The target is a pyridoxamine 5'-phosphate oxidase family protein from Halobacteria.

Target sequence: MTQHEPVDLTAEERADRLGTGGVGVLSLDTGTHEPPHAVPVSYGFDPVEEVFYFRLAVGGGSTKGDVNHREAAFVVHEENGDDWWSVVAHGELVRTDEESVSTASLEGLDRVRIPFVDAFEAPPEEISFAFVRLEPHELTGRRSD

Starting minibinder sequence: DEWKDFIKFFKRLVEEFEKLVENSDEPYEAELYGVFIDEKYEFRITLYYKDGKIKFHIKSRRR

The predicted pose of the binder on its target:
């Protein structure tokens, strides 16, 4: 009997699976003996630049600490019966509000769609949020054969 | 769609602030405030100039 091995996704296949946005899990090092902070988040994906965008709560409503310039892992996956795929990204997070914003710098956000999903940890009142960019230095995908 | 409408508004606000900064002799005192409202949320956006950069704050409130 032949054993099925996972197949690496090409860049085009990764972009097809990721679409322009969805939901995934963002994992951050806590800088302590505690487990890494892992949180489900909505994401946008720019297939032109291969960059992820997140809408993250900041300030008093955030439990992640300062995310700017932090190394992170981001995972998106889906399973349907015996078929599955996953994409894993590693890279540095950059808060776009900590960099100069311009019409040109917002073109990536124009190419994505970040779902406005309340389900994760939205407080009931006012929150501050930032758009956070992850430009992966490592981006890989796998799927079932 | 709600994201596209929000981004369109946000890009317009940034574009207007870029013009304000370009025409200002002393942009460090410049601010621009915008409000975007959809069915579920009110977004309050402040653009400001700091450390030679255009920066922003965004707050959201459920309606």
């Amino acid at each position: 009997m032949t054993q099925h091995e996972p197949v690496d996704l090409t860049a085009e296949e990764r972009a097809d699976r990721l679409g322009t946005g969805g939901v995934g899990v963002l994992s951050l090092d806590t800088g302590t003996h505690e487990p890494p902070h892992a949180v489900p988040v909505s994401y946008g994906f720019d297939p032109v630049e291969e960059v992820f965008y997140f809408r993250l709560a900041v300030g008093g409503g955030s439990t992640k600490g300062d995310v700017n310039h932090r190394e992170a892992a981001f995972v998106v996956h889906e399973e349907n019966g015996d078929d599955w795929w996953s994409v894993v990204a590693h890279g540095e997070l950059v808060r776009t509000d900590e960099e100069s914003v311009s019409t040109a710098s917002l073109e990536g956000l124009d190419r994505v769609r970040i779902p406005f999903v309340d389900a994760f940890e939205a407080p009931p009142e006012e929150i501050s949020f930032a758009f956070v960019r992850l430009e992966p230095h490592e981006l890989t995908g796998r799927r079932s054969d | 769609d709600e994201w596209k409408d929000f981004i369109k508004f946000f890009k317009r606000l940034v574009e207007e602030f870029e013009k304000l900064v370009e025409n200002s002799d002393e942009p460090y005192e410049a601010e621009l405030y915008g409000v975007f409202i959809d069915e579920k949320y009110e977004f309050r956006i402040t653009l400001y100039y700091k450390d030679g950069k255009i920066k922003f704050h965004i707050k959201s409130r459920r309606r």

Every structure below, and every gain, loss or lack of change in binding, is computed rather than measured.

## Round 1: D1E, W3Y, K4Y

In the starting binder, Asp1 forms a salt bridge with target Arg113, Lys4 forms one with target Asp110, and Trp3 lies against target Leu109, Val112, Arg113, Ile114, Phe116 and Phe131. Modelled with the target, the D1E, W3Y, K4Y variant is seemingly a weaker binder. It has no reliable pose, so the loss cannot be traced to a contact. The starting design remains the incumbent.

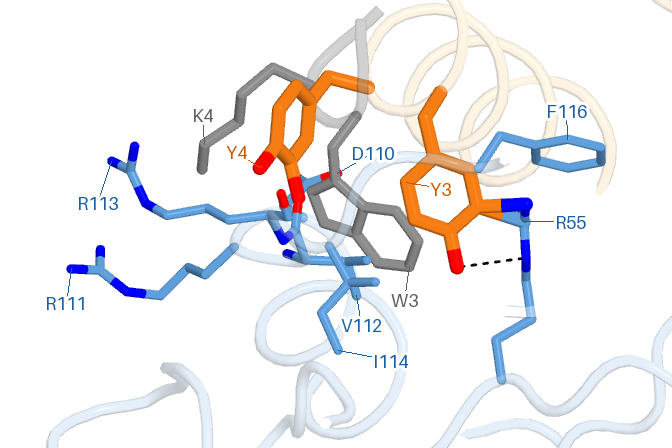
W3Y and K4Y near target Asp110, Arg113 and Phe116, with old side chains gray, new ones orange and target residues blue. In every panel, a dashed line is a polar contact in that particular model; the text counts only contacts that most of the models share.

## Round 2: W3Y, S60M

W3Y, in the binder's helix, now accompanies S60M in its third strand, where Ser60 pairs with the backbone of target Ile127 and touches target Phe129. Under these mutations, predicted affinity moves sharply upward, and the variant becomes the incumbent.

Tyr3 keeps most of the tryptophan's contacts, including a hydrogen bond to the backbone of target Leu109. Met60 adds packing against target Ile127, and binder Ile7 reaches target Phe131. Better coverage of hydrophobic surface may explain the gain, though neither mutation is isolated.

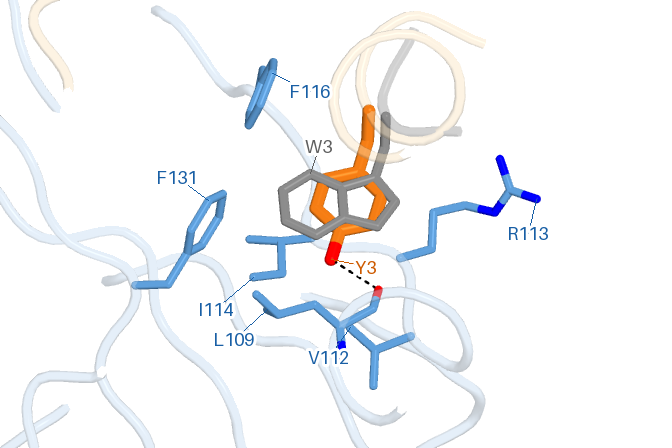
W3Y among target Leu109, Val112, Arg113, Ile114, Phe116 and Phe131.

## Round 3: K11R, R62K

K11R replaces a lysine that rests on target Leu106 and forms a salt bridge with target Asp110. R62K replaces an arginine that grazes target Pro123 and Glu125. The variant is predicted to underperform the incumbent. Arg11 retains the lysine's contacts and Lys62 stays peripheral, so the contacts do not explain the loss.

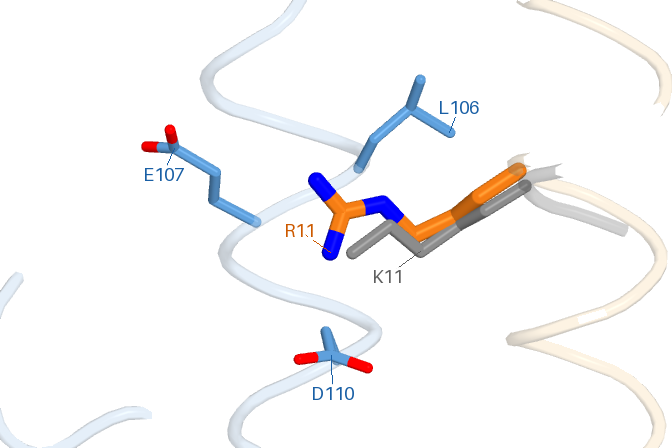
K11R beside target Leu106, Glu107 and Asp110.

## Round 4: Y3S, I58F, M60Q

Binder Tyr3 lies along the target loop from Val112 to Phe116, while binder Ile58 and Met60 together cover target Ile127, Phe129 and Phe131. When Y3S, I58F and M60Q are introduced, predicted binding declines steeply.

Ser3 touches only target Phe116. Phe58 and Gln60 preserve their predecessors' contacts, and Gln60 adds a hydrogen bond to target Arg55. The missing ring at position 3 is the most visible suspect, but all three mutations may contribute.

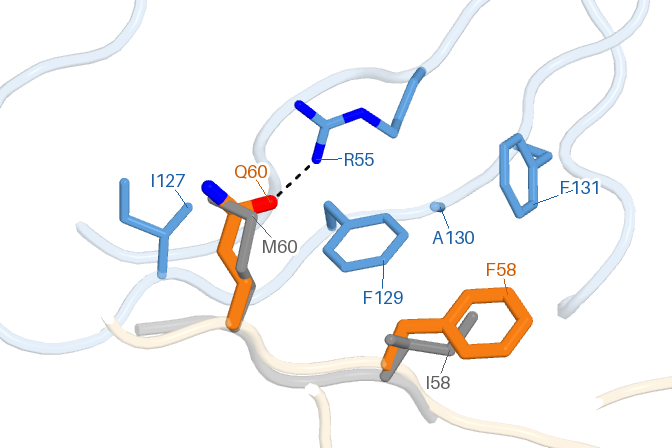
M60Q and I58F near target Arg55, Ile127, Phe129 and Phe131.

## Round 5: D1W, K11Y, I58V

D1W and K11Y replace the charged partners of target Arg113 and Asp110, and I58V shortens a side chain resting on target Phe129 and Phe131. Relative to the incumbent, they make the design a much poorer predicted binder. The variant cannot be placed with confidence. Neither new aromatic residue can form a salt bridge, which may account for part of the loss.

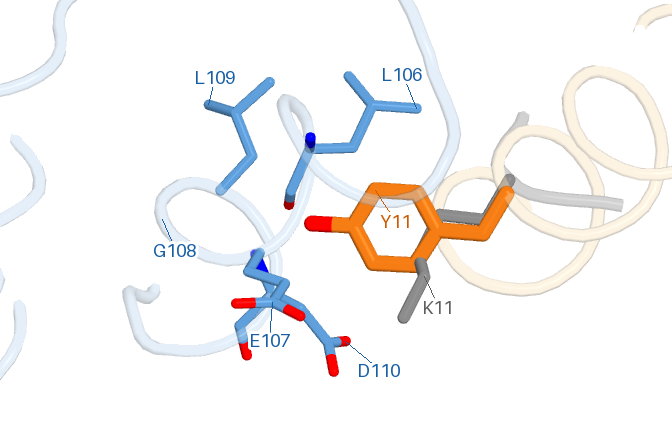
K11Y laid onto the incumbent's pose, near target Leu106 and Asp110.

## Round 6: D1Y, F56L

D1Y changes the aspartate paired with target Arg113, and F56L changes a ring lying against target Thr96, Asp97 and Val101. In the modelled complex, this variant appears to be a much weaker binder. Its position on the target is uncertain, leaving open whether the lost charge, the lost ring or both are responsible.

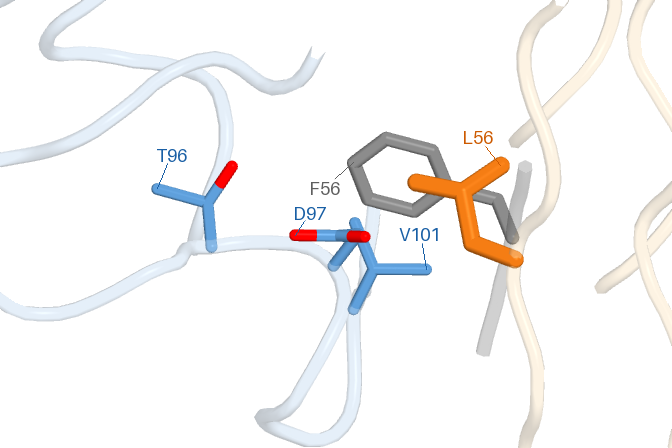
F56L laid onto the incumbent's pose, near target Thr96, Asp97 and Val101.

## Round 7: Y3S, I58F

Y3S and I58F recur with binder Met60 retained, again altering the side chains against the target's Val112 to Phe116 loop and its Phe129 and Phe131. Under this pair, computed affinity moves downward, though less than in round 4.

Ser3 hydrogen-bonds to the backbone of target Ile114 but loses the tyrosine's packing, while Phe58 keeps the isoleucine's contacts. A hydrogen bond alone probably cannot replace the surface that a ring covers.

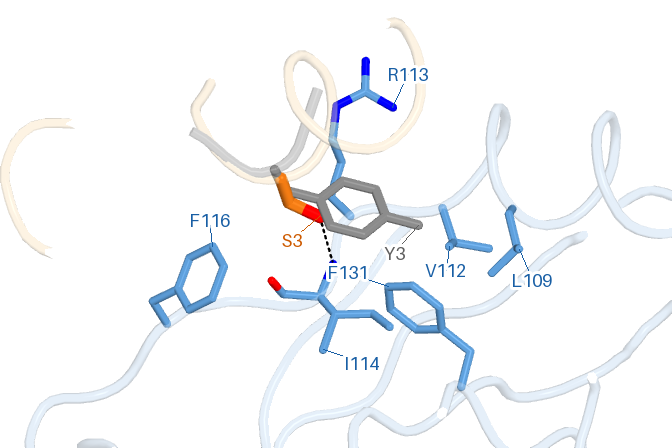
Y3S near target Leu109, Ile114, Phe116 and Phe131.

## Round 8: D1L, I7Y

D1L removes the charge facing target Arg113, and I7Y enlarges a helix residue seated against target Leu109, Asp110 and Phe131. When both enter the incumbent, predicted binding falls sharply. No dependable pose emerges. Tyrosine may be too bulky here, but its effect cannot be separated from the loss of binder Asp1.

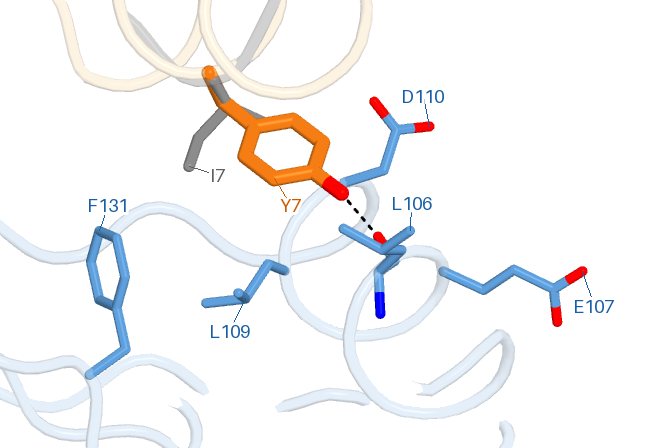
I7Y near target Leu106, Leu109, Asp110 and Phe131.

## Round 9: K11E

K11E reverses the charge of the lysine that contacts target Leu106 and pairs with target Asp110. Compared with the incumbent, the design is expected to be a far poorer binder. Its pose is unresolved, but the chemistry suggests a cause: glutamate would exchange a salt bridge for repulsion from the target's aspartate.

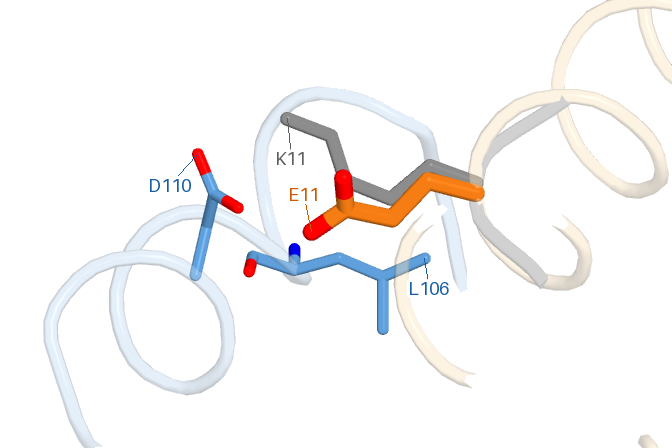
K11E laid onto the incumbent's pose, beside target Leu106 and Asp110.

## Round 10: Y3N

Y3N puts a small amide in place of the ring that spans the target's Val112 to Phe116 loop and reaches its Phe131. Modelled in complex, the variant is seemingly a far weaker binder. No trustworthy pose is available, but asparagine is probably too short and polar to reproduce the tyrosine's packing.

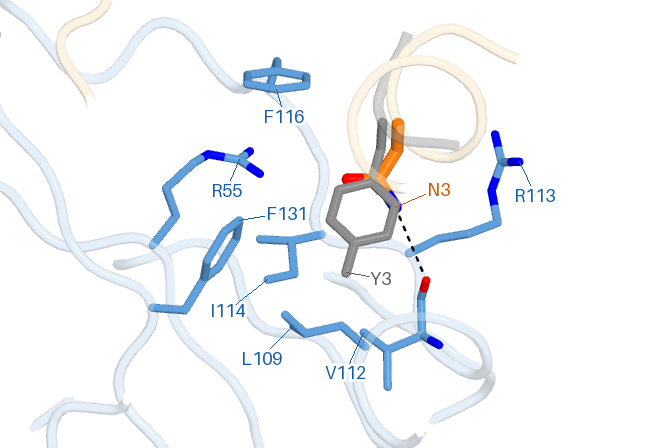
Y3N near target Val112, Arg113, Ile114, Phe116 and Phe131.

## Round 11: E16K, A30L, F43S

E16K and A30L affect residues with no stable target contact, whereas F43S removes a ring in the binder's second strand that meets target Phe116 and Phe129. In the prediction, this binder underperforms the incumbent.

Ser43 makes no lasting contact, and binder Ile7 loses target Phe131, although binder Ile37 now touches target Phe116. Lost aromatic packing is a plausible cause, but the other mutations could also matter.

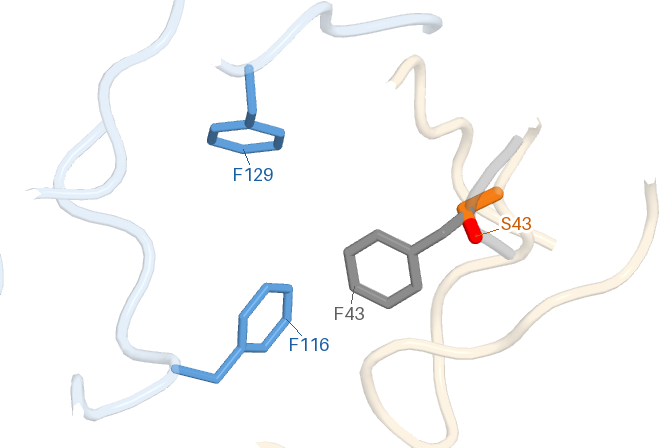
F43S beside target Phe116 and Phe129.

## Round 12: E22A, Y49F, F56P

E22A and Y49F change residues that do not consistently touch the target. F56P replaces the ring against target Thr96, Asp97 and Val101. With these mutations introduced, predicted binding improves, and all three are carried forward.

Pro56 keeps contact with target Asp97 and Val101. Nearby, binder Lys53 gains a salt bridge to target Glu99, and binder Lys55 a hydrogen bond to the backbone of target Glu98. Proline may shape the strand to suit this acidic loop, though its contribution is not isolated.

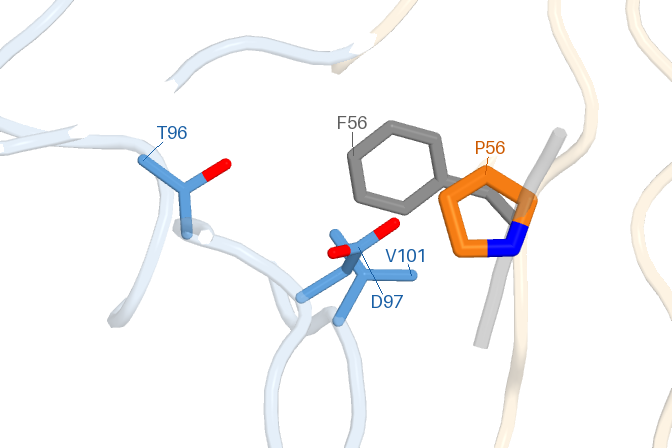
F56P beside target Thr96, Asp97 and Val101.

## Round 13: V14N, E15D, K55A

Binder Val14 rests on target Val101 and Ser102, binder Glu15 grazes target Thr103, and binder Lys55 hydrogen-bonds to the backbone of target Asp97 and Glu98. Relative to the incumbent, V14N, E15D and K55A make a much poorer predicted binder.

Asn14 touches target Leu106 instead, Asp15 has no stable partner, and Ala55 loses the hydrogen bonds. Binder Lys53 and Ile54 also lose their salt bridge and packing, respectively, suggesting a looser hold on the whole loop around target Val101.

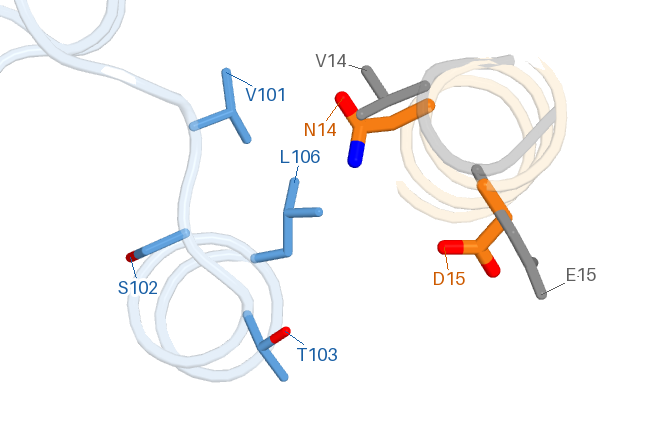
V14N and E15D near target Val101, Ser102, Thr103 and Leu106.

## Round 14: M60E

M60E places a charge where methionine contacts target Phe116, Ile127 and Phe129. Under this mutation, predicted affinity hardly moves, and the incumbent is kept.

Glu60 loses target Phe116 but preserves the other packing and the backbone pairing, and forms a salt bridge with target Arg55. Binder Arg62 gains another with target Asp118. These charge pairs may roughly offset the cost of putting a carboxylate beside hydrophobic residues.

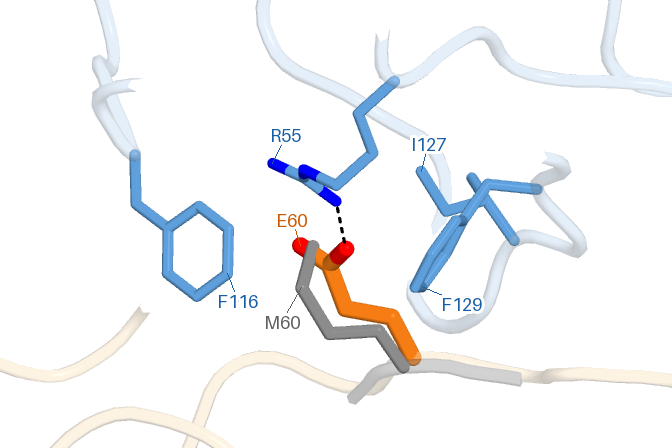
M60E among target Arg55, Phe116, Ile127 and Phe129.

## Round 15: Y3S

Y3S now appears alone, replacing the tyrosine that bonds to the backbone of target Leu109 and lies along the adjoining loop. The binder is computed to underperform the incumbent by a wide margin.

Ser3 bonds to the backbone of target Ile114 and touches target Phe116, but the remaining packing disappears, as does the contact between binder Ile7 and target Phe131. New polar contacts with target Asp118 do not compensate. Together with Y3N, this suggests that position 3 needs a large ring.

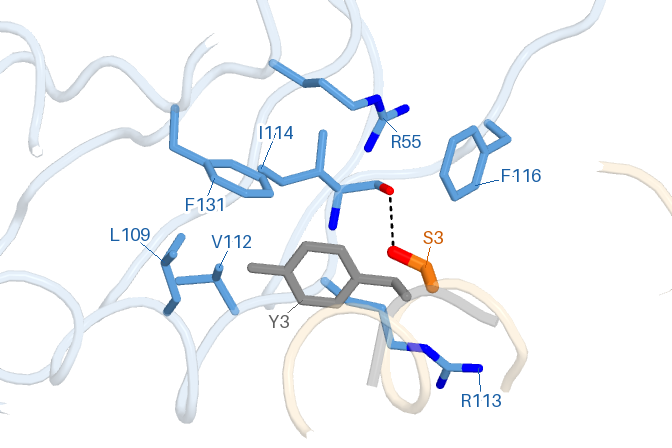
Y3S among target Leu109, Val112, Ile114, Phe116 and Phe131.

## Round 16: H57E

H57E changes a residue in the binder's third strand that has no persistent target contact. When it is introduced, modelled binding improves, and the variant becomes the incumbent. Glu57 likewise has no stable partner on the target, and binder Tyr3 and Phe6 cease to touch target Phe116. The contacts offer no explanation for the gain.

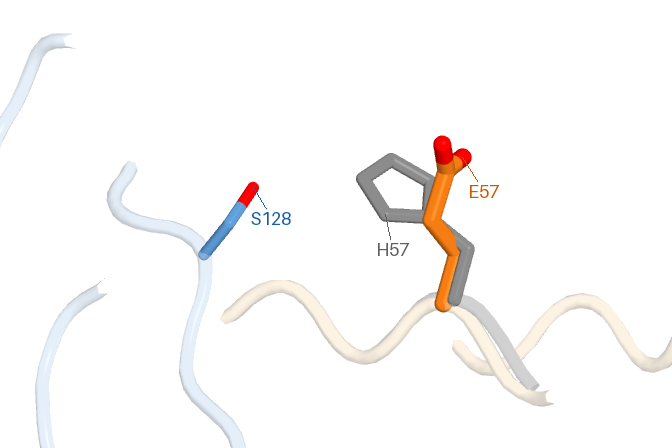
H57E near target Ser128.

## Round 17: V14L, I54M

V14L enlarges a residue set against target Val101, Ser102 and Leu106. I54M replaces one that leans on target Val101 and hydrogen-bonds through its backbone to target Ser100 and Val101. Relative to the incumbent, the pair yields a far poorer predicted binder.

The pose shifts: Leu14 retains only target Leu106, and Met54 merely brushes target Asp97, its hydrogen bonds gone. This site may need compact, beta-branched side chains, although either mutation could be responsible.

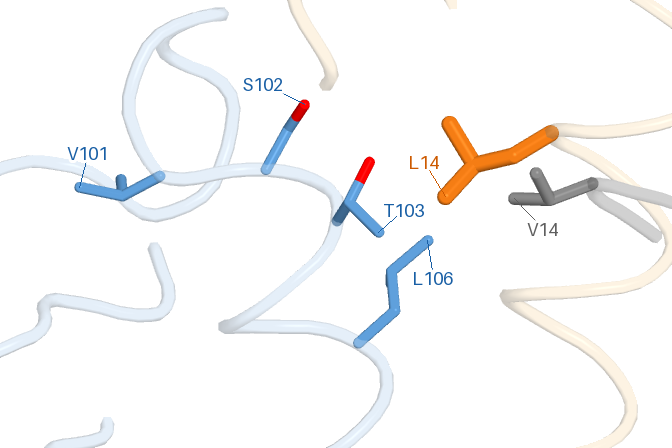
V14L near target Val101, Ser102, Thr103 and Leu106.

## Round 18: F43L

F43L substitutes an aliphatic side chain for the ring against target Phe116 and Phe129. Modelled with the target, the variant appears to bind much more weakly. Leu43 only skims target Phe116, and binder Phe6, Glu18 and Met60 each lose some packing. As with serine here, the likely problem is a side chain unable to span the target's phenylalanines.

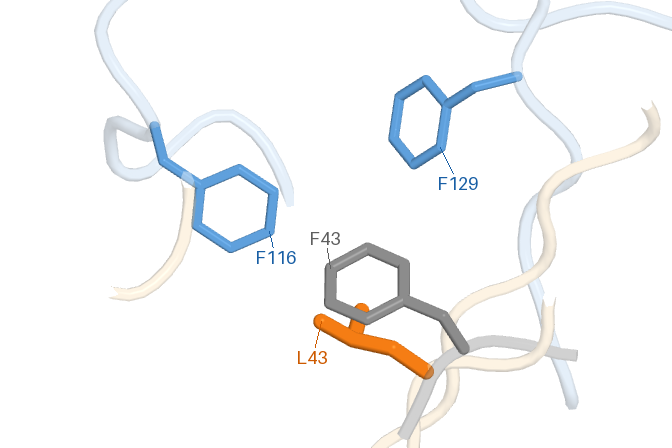
F43L beside target Phe116 and Phe129.

## Round 19: P56Y

P56Y returns an aromatic ring to the position where proline touches target Asp97 and Val101. Under this mutation, computed affinity stays essentially level, and the incumbent is retained.

Tyr56 hydrogen-bonds to target Thr96 and the backbone of target Phe131 but leaves target Val101, while the binder's helix gains some contacts and loses others. These exchanges apparently cancel, suggesting that proline is not essential here.

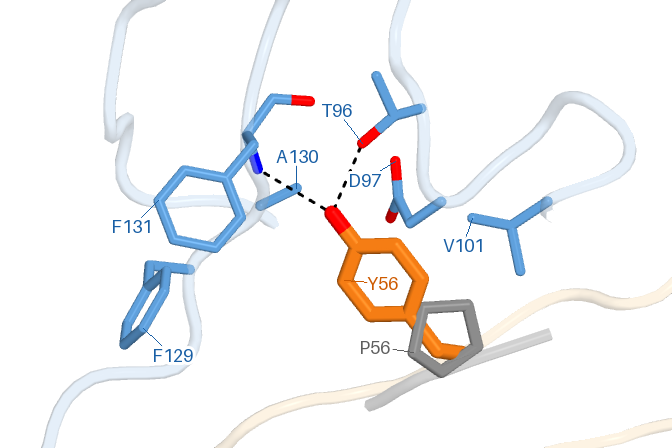
P56Y near target Thr96, Asp97, Val101 and Phe131.

## The final design and the target's preferences

The best design is that of round 16, which carries W3Y, E22A, Y49F, F56P, H57E and S60M. It is predicted to bind far better than the starting design, with a confidently modelled interface.

Final sequence: DEYKDFIKFFKRLVEEFEKLVANSDEPYEAELYGVFIDEKYEFRITLYFKDGKIKPEIKMRRR

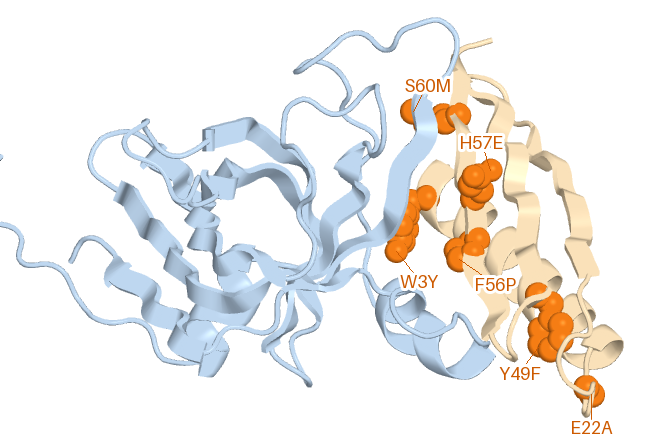
The final complex, with the target pale blue, the binder pale orange and side chains that differ from the start shown as orange spheres.

The predictions favor a binder that pairs a strand with the target's backbone and covers the neighbouring hydrophobic surface. Binder Ile54, Ile58 and Met60 pair with target Val101, Phe129 and Ile127, respectively, while binder Phe6, Ile7 and Phe10 together cover target Leu106, Leu109, Phe129 and Phe131.

Single mutations most clearly support an aromatic residue at binder position 3, phenylalanine at 43, and lysine at 11 opposite target Asp110. Combined mutations suggest, less firmly, keeping binder Asp1 opposite target Arg113, isoleucine at 7, and the compact Val14 and Ile54 beside target Val101. There is more freedom at binder position 56, which accepts proline or tyrosine, and at 60, which accepts methionine or glutamate. Glutamate is favored over histidine at 57 without an evident contact.

The predictions disfavor small polar residues at binder position 3, a negative charge at 11, removal of the ring at 43, and changes that loosen the hold on the loop around target Val101.